# Minibinder substitutions against a NUMOD4 motif-containing HNH endonuclease

Target, from an unclassified Corynebacterium (possibly one domain of the protein): MAVSHISNQEVWKQIAGYEGLYEVSNRGRVRSLDRVAANGRKFKGKVLRTVTNHNGHIRVMLHKDRKPKYHWVHRLVLEAFVGPRPENYDACHNNGIPDDNRPENLRWDTRSANAKDRVLHGNHYNYEKEKCPRGHLLVQPNLKPADYKRGWRNCLACARAKNTIYSRPGLKDDFQRIADARYEAIMNR

Starting binder, 67 residues: QLSFDDLEGENMEEHLQQLSEMMEEYGLSDSAWDLFYFIIHNDDEEERRRYFEELMSAIREARRRRR

Here is the predicted structure of the unmutated complex.
């Protein structure tokens, strides 16, 4: 007896606070909707680019009322498909794969359960031991100030090295060495 | 000094935020914010570059009017 075929067709739901502007799907994707600009130009909606942070979690930039804001995709999925975040709960991945943002892989769970997962991990990187791709510790004072204020941990040394390379393209092959020099300068202050 | 190349690669996110803060500081119009929207969501590099140059021109004009 064939069960009704429930293809995992992608289902899109509105994002609270961004109704008519953005949607999130049961495949962990975020899209913009069709809109008309102030000058009458039509812009077709599309699946948005994402940023993967060093922990593997995925973020998107949403823009409303002249205010861009970054959102964690797994929280958007949970809020849209499961329900609003209970106070003092965190969004968690059931299988531990941080970019698997299907709602069936997500749960709201207490901060104590989240803290227990970090301890039980045993081999989870300590927050203070996390490093950028070039090997620089993601701790103060090596955190970009504007990003840190919004909860992002991005390497200040690498950002400064990129600025140097943009102004002097002949140094592009020296990126690692320049970034290491910036890191030492930052950390030895 | 934001350049168009800052809107590419792994630091694109932070540079877009820096750009938006500048736009808010100088009180840019809705048309300028539409350019920002097109820059962050458009996949065509040539169009993104053109919109970025247009947006930076609007910012420079807004800075001039503050003085």
């Amino acid at each position: 007896m064939a069960v009704s075929h429930i293809s995992n067709q992608e289902v899109w739901k509105q994002i609270a606070g961004y109704e008519g502007l953005y949607e999130v799907s049961n495949r962990g994707r975020v899209r913009s909707l069709d809109r008309v600009a102030a000058n009458g130009r039509k812009f077709k909606g599309k699946v948005l680019r994402t940023v993967t942070n060093h922990n593997g979690h995925i973020r998107v930039m949403l823009h409303k009322d002249r205010k861009p804001k970054y959102h964690w995709v797994h929280r958007l999925v949970l809020e849209a498909f499961v329900g609003p975040r209970p106070e003092n709960y965190d969004a968690c991945h059931n299988n531990g794969i941080p970019d698997d943002n299907r709602p069936e892989n997500l749960r709201w769970d207490t901060r104590s359960a989240n803290a227990k997962d970090r301890v039980l991990h045993g081999n989870h990187y300590n927050y203070e031991k996390e490093k950028c791709p070039r090997g620089h510790l993601l701790v103060q004072p090596n955190l970009k100030p504007a990003d840190y204020k919004r909860g992002w941990r991005n390497c200040l040394a690498c950002a400064r090295a990129k600025n140097t390379i943009y102004s002097r393209p002949g140094l592009k092959d020296d990126f690692q060495r320049i970034a290491d020099a910036r890191y030492e300068a930052i950390m030895n202050r | 000094q934001l350049s168009f190349d800052d809107l590419e690669g792994e630091n694109m996110e932070e540079h877009l935020q820096q750009l938006s803060e500048m736009m808010e500081e100088y009180g840019l119009s809705d048309s300028a914010w539409d350019l920002f929207y097109f820059i962050i969501h458009n996949d065509d590099e040539e169009e993104r570059r053109r919109y970025f140059e247009e947006l930076m021109s609007a910012i420079r004009e807004a800075r001039r009017r503050r003085r």

The site lies mainly on target strands and their neighboring loops. It mixes basic side chains (R35, K46, R49, R66) with aromatic and nonpolar ones (Y22, F43, L48, M61, P68, Y70). The starting binder meets it chiefly through helix 3, with further contacts from helices 2 and 4 and the loops.

All structures and outcomes here are computational predictions, not laboratory measurements. Substitutions are always in the binder, and each design is made from and compared with the running best, initially the starting binder.

## Helix 2 and the adjoining loop

The first design carries E14L in helix 2, where E14 has no steady contact with the target. Predicted binding is essentially unchanged, and the substitution is not kept. L14 finds no lasting partner either, which probably explains why exchanging a charge for a nonpolar group matters so little.

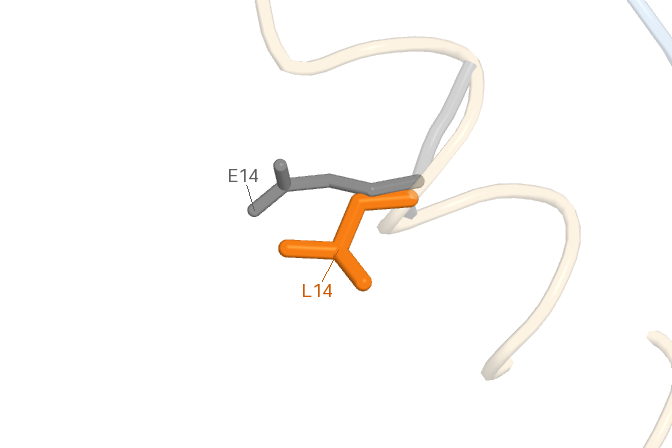
E14L, with no target residue near enough to draw; close-ups show the old side chain in gray, the new in orange and target residues in blue. In every panel, a dashed line is a polar contact in that particular model; only those that persist from model to model count as bonds in the text.

Q17F in helix 2 is paired with S29I in the following loop. Q17 only grazes target P68, and S29 is similarly marginal against target R66. The result is a poorer predicted binder and is dropped. It cannot be placed on the target with confidence. Bulkier nonpolar groups may fit badly at these edges, but neither substitution can be singled out.

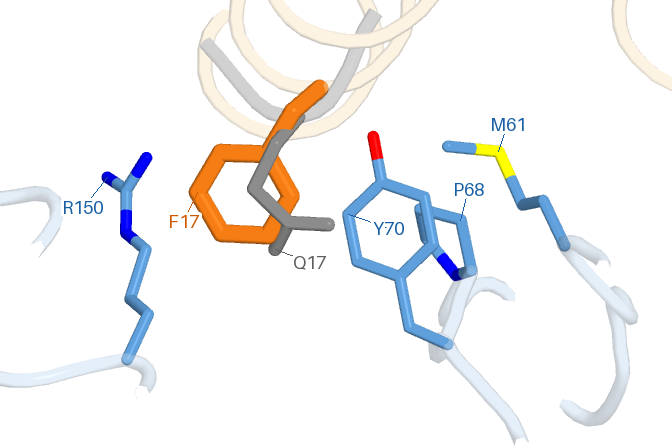
Q17F, shown with target M61, P68, Y70 and R150.

E14Q replaces the unengaged glutamate with its neutral amide. This design is a comparable predicted binder, so E14 stays. Q14 also lacks a stable contact, again suggesting that the charge here is dispensable.

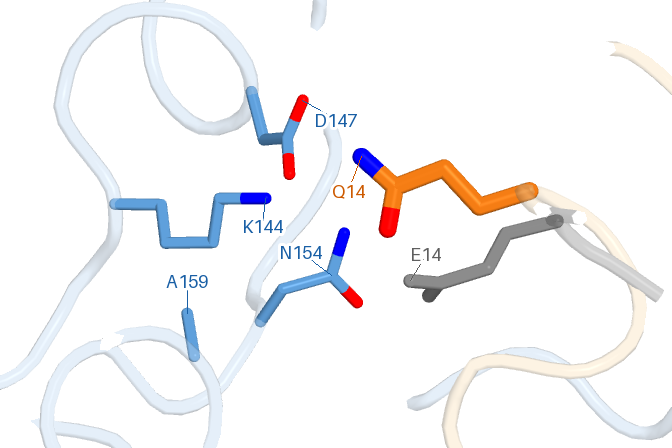
E14Q, shown with target K144, D147, N154 and A159.

M12A and E14D shorten two helix 2 side chains, of which only M12 reaches the target, brushing R49. The prediction hardly moves, and neither is retained. A12 and D14 have no persistent contacts, and there seems to have been little to lose in this pose.

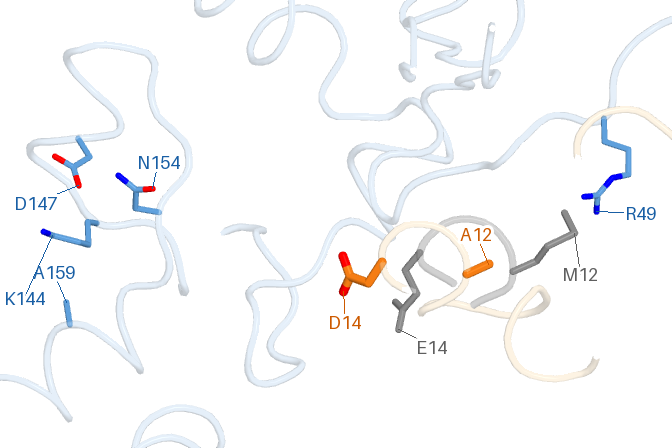
M12A and E14D, shown with target R49, K144, D147, N154 and A159.

## Helix 3 and the target strands

The next design combines F36S and D43Y. In helix 3, F36 rests against target H63 and P68, while the loop residue D43 forms a salt bridge with target K46. Together they give a poorer predicted binder, and both are discarded. No reliable pose emerges. Serine gives up an aromatic surface and tyrosine a complementary charge, so either loss could be responsible.

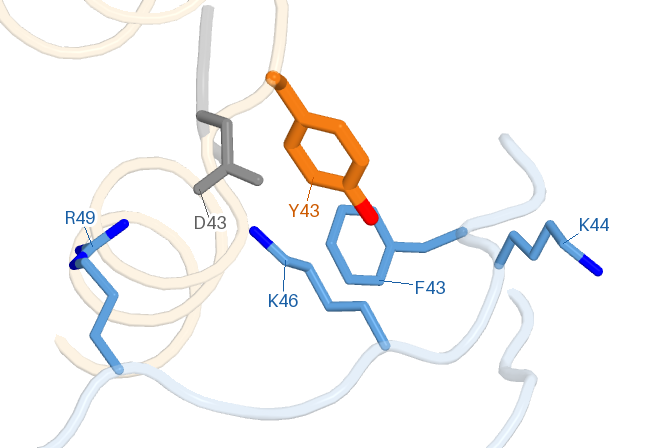
D43Y laid onto the earlier pose, with target F43, K44, K46 and R49.

D5P alters a helix 1 residue with no steady target contact, and H41M accompanies it. H41 hydrogen-bonds to target Y22, lies against Y22 and L48, and makes a backbone hydrogen bond to target K46. This design is a poorer predicted binder and is set aside. Its placement is uncertain. Methionine cannot reproduce the ring's hydrogen bonding, although proline may also disturb helix 1.

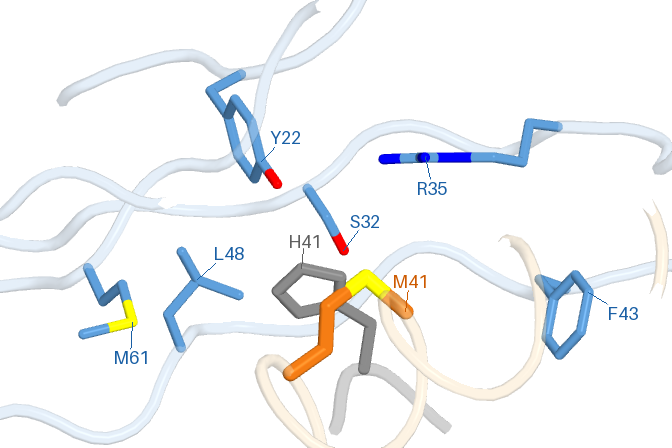
H41M, shown with target Y22, S32, R35, F43, L48 and M61.

D5N changes the same helix 1 position, this time with I40V. I40 contacts target M61 and H63, and its backbone hydrogen-bonds to target R49. The design is neither a better nor a poorer predicted binder, and is not adopted. N5 remains unengaged, and V40 retains only the M61 contact. Elsewhere, E14 gains a salt bridge to target K162, Q17 meets target W152, and F36 reaches target M61. These gains may offset the losses.

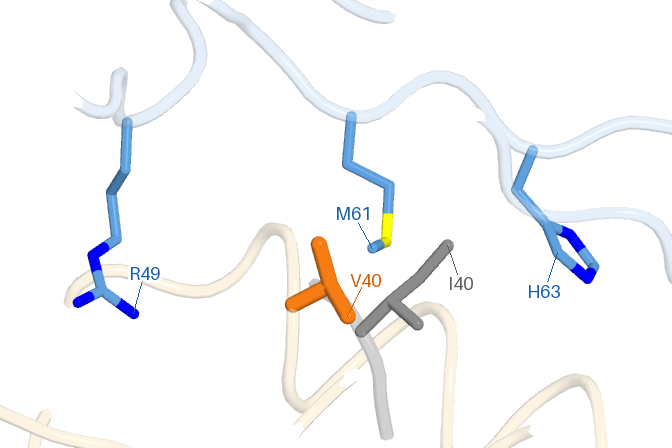
I40V, shown with target R49, M61 and H63.

F36Y adds a hydroxyl to the ring lying against target H63 and P68. Predicted binding stays about level, and F36 remains. Y36 keeps both contacts, suggesting that the ring does the work and the hydroxyl adds little.

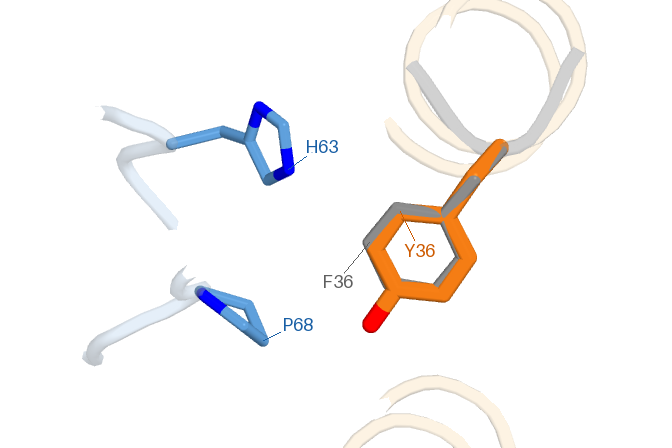
F36Y, shown with target H63 and P68.

H41A removes the imidazole that engages target Y22 and L48. The outcome is a poorer predicted binder, so histidine stays. No dependable pose is found. Because this substitution stands alone, it points to the H41 side chain as an anchor, probably through its combination of packing and hydrogen bonding. That loss could also account for the D5P/H41M result.

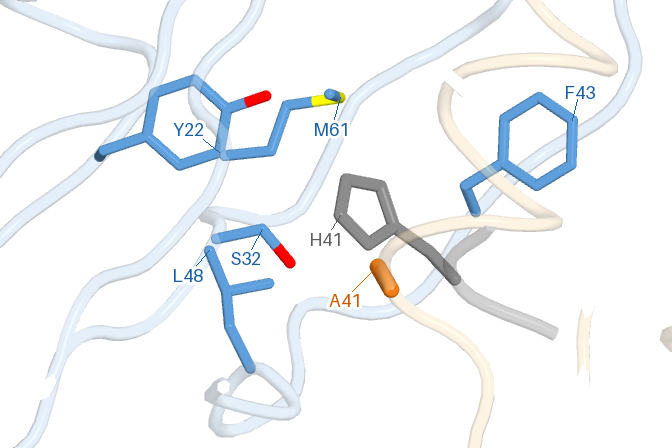
H41A, shown with target Y22, S32, F43, L48 and M61.

## Helix 3 near target F43

D34N neutralizes an aspartate that forms a salt bridge with target R35, touches target A37 and hydrogen-bonds to the backbone of target A38. It yields a better predicted binder, which becomes the running best. The pose shifts: N34 hydrogen-bonds to target N39 and lies against target F43, while M12 gains contact with target M61. An amide can both donate and accept hydrogen bonds and is easier to bury than a carboxylate. This may permit a seating worth more than the lost salt bridge.

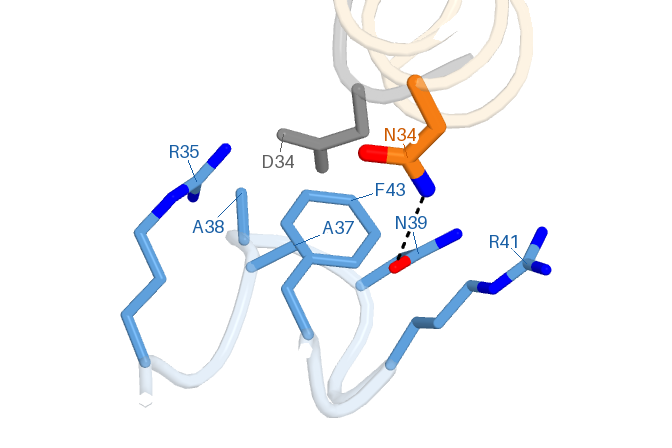
D34N, shown with target R35, A37, A38, N39, R41 and F43.

L7V and F38L follow together. L7 in helix 1 has no lasting target contact, whereas F38 now presses against target R41 and F43. The design is a far better predicted binder, and both substitutions are carried forward. V7 is still unengaged, L38 keeps only the F43 contact, and binder R48 gains packing against target R49. The smaller leucine might let helix 3 settle more comfortably, but the contacts do not explain so large a gain, and L7V may contribute.

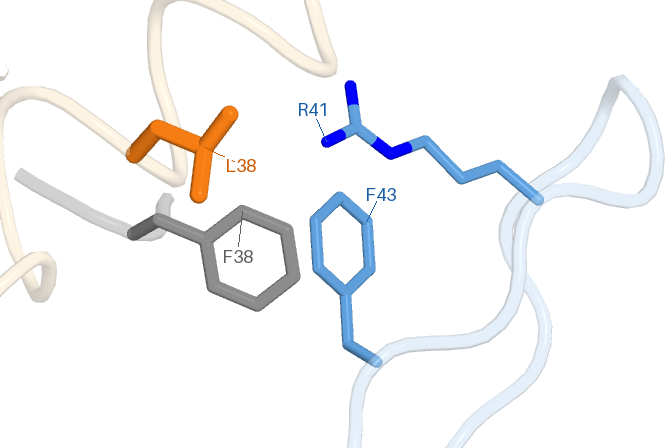
F38L, shown with target R41 and F43.

## Helices 2 and 3 around target P68 and R66

L16I moves the branch point of a helix 2 side chain that rests on target P68. A poorer predicted binder results, and L16 is retained. I16 touches target M61 as well as P68, and S20 also meets P68. However, E13 loses its packing on target K69, and Q17 its packing on target P68. Branching close to the backbone suits helices less well and may nudge these neighbors out of position.

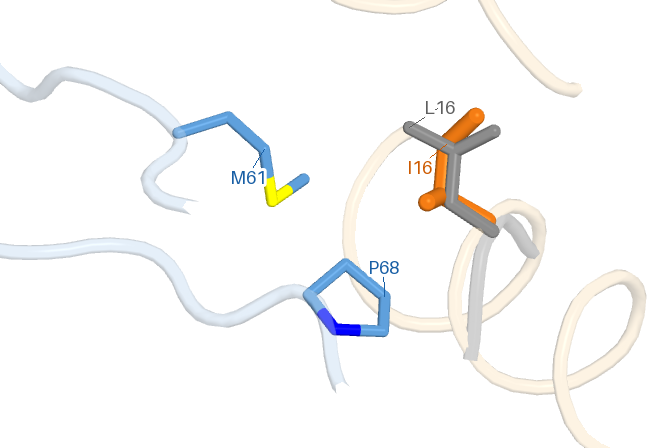
L16I, shown with target M61 and P68.

Y37G removes a helix 3 side chain that lies against target R35 and F43. This design is a far poorer predicted binder and is rejected. The pose moves, leaving G37 only faintly in contact with target M61 and H63. M12 exchanges target M61 and Y70 for V51, E13 exchanges packing on target K69 for a salt bridge to R59, and L28 gains a backbone hydrogen bond to target R66. These contacts apparently cannot replace the broad aromatic surface, and glycine may also destabilize the helix.

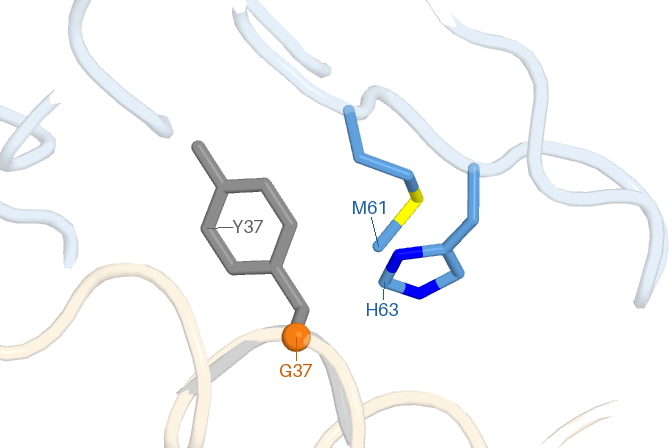
Y37G, shown with target M61 and H63.

F36Y is made again in the current background, where F36 still contacts target H63 and P68. Predicted binding is much the same, and the substitution is not taken up. Y36 keeps H63 but loses P68, and Q17 loses its hydrogen bond to the backbone of target P68. Either ring appears acceptable despite these local differences.

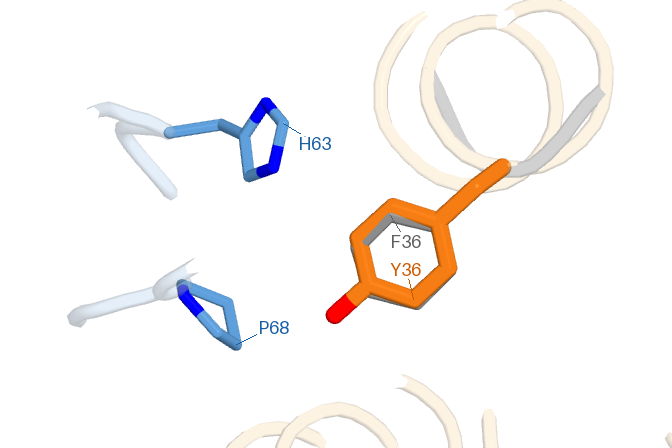
F36Y in the current background, shown with target H63 and P68.

D30E in helix 3 is combined with N42S in the loop beyond it. D30 now lies against target A38 and N39, while N42 makes only glancing contact with target R49. The pair gives a better predicted binder, the new running best. E30 keeps both contacts and adds a salt bridge to target R66, a partner D30 had in the starting pose. S42 remains marginal. Glutamate's longer reach is a plausible cause, although the two substitutions are not tested separately.

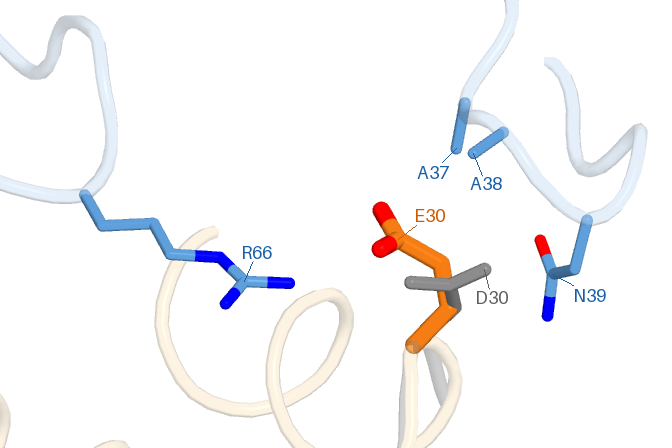
D30E, shown with target A37, A38, N39 and R66.

## The overall best design

The overall best carries L7V, D30E, D34N, F38L and N42S. It is a far better predicted binder than the start, and its interface is modelled with confidence.

Final sequence: QLSFDDVEGENMEEHLQQLSEMMEEYGLSESAWNLFYLIIHSDDEEERRRYFEELMSAIREARRRRR

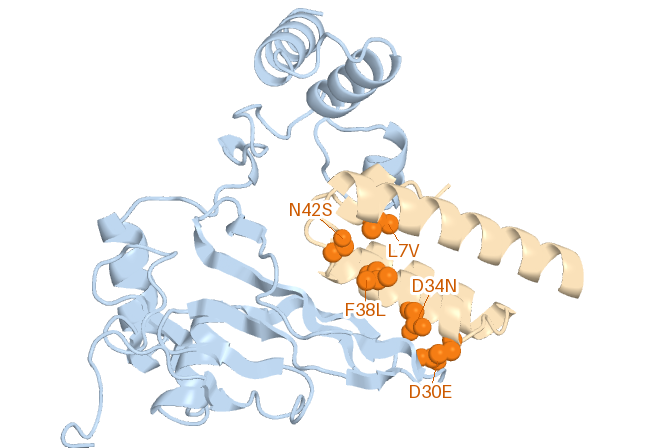
The final complex, with the target in pale blue, the binder in pale orange and side chains that differ from the start as orange spheres.

## What the target wants from a binder

The predictions favor an interface centered on binder helix 3. The clearest requirements are histidine at 41, against target Y22 and L48, and a substantial side chain such as tyrosine at 37, against target R35 and F43. Position 36 accepts phenylalanine or tyrosine beside target H63, and position 40 appears to accept isoleucine or valine on target M61. Near target N39 and F43, neutral asparagine at 34 is preferred to aspartate. Leucine at 38 is favored, with the caveat that it arrives alongside L7V.

Helix 2 supplies a second contact surface, with M12 on target M61 and Y70, and L16 and Q17 on target P68. Around the edges, binder E8, E30 and D43 pair with target R49, R66 and K46, respectively, though none of these salt bridges is tested alone. Position 14 tolerates varied chemistry.

The predictions argue against stripping the side chains at 37 or 41 and against isoleucine at 16. The pairs Q17F/S29I, F36S/D43Y and D5P/H41M are also disfavored. Finally, a basic site does not call for an acid at every opportunity: at position 34, the computed interface improves when a salt bridge is given up.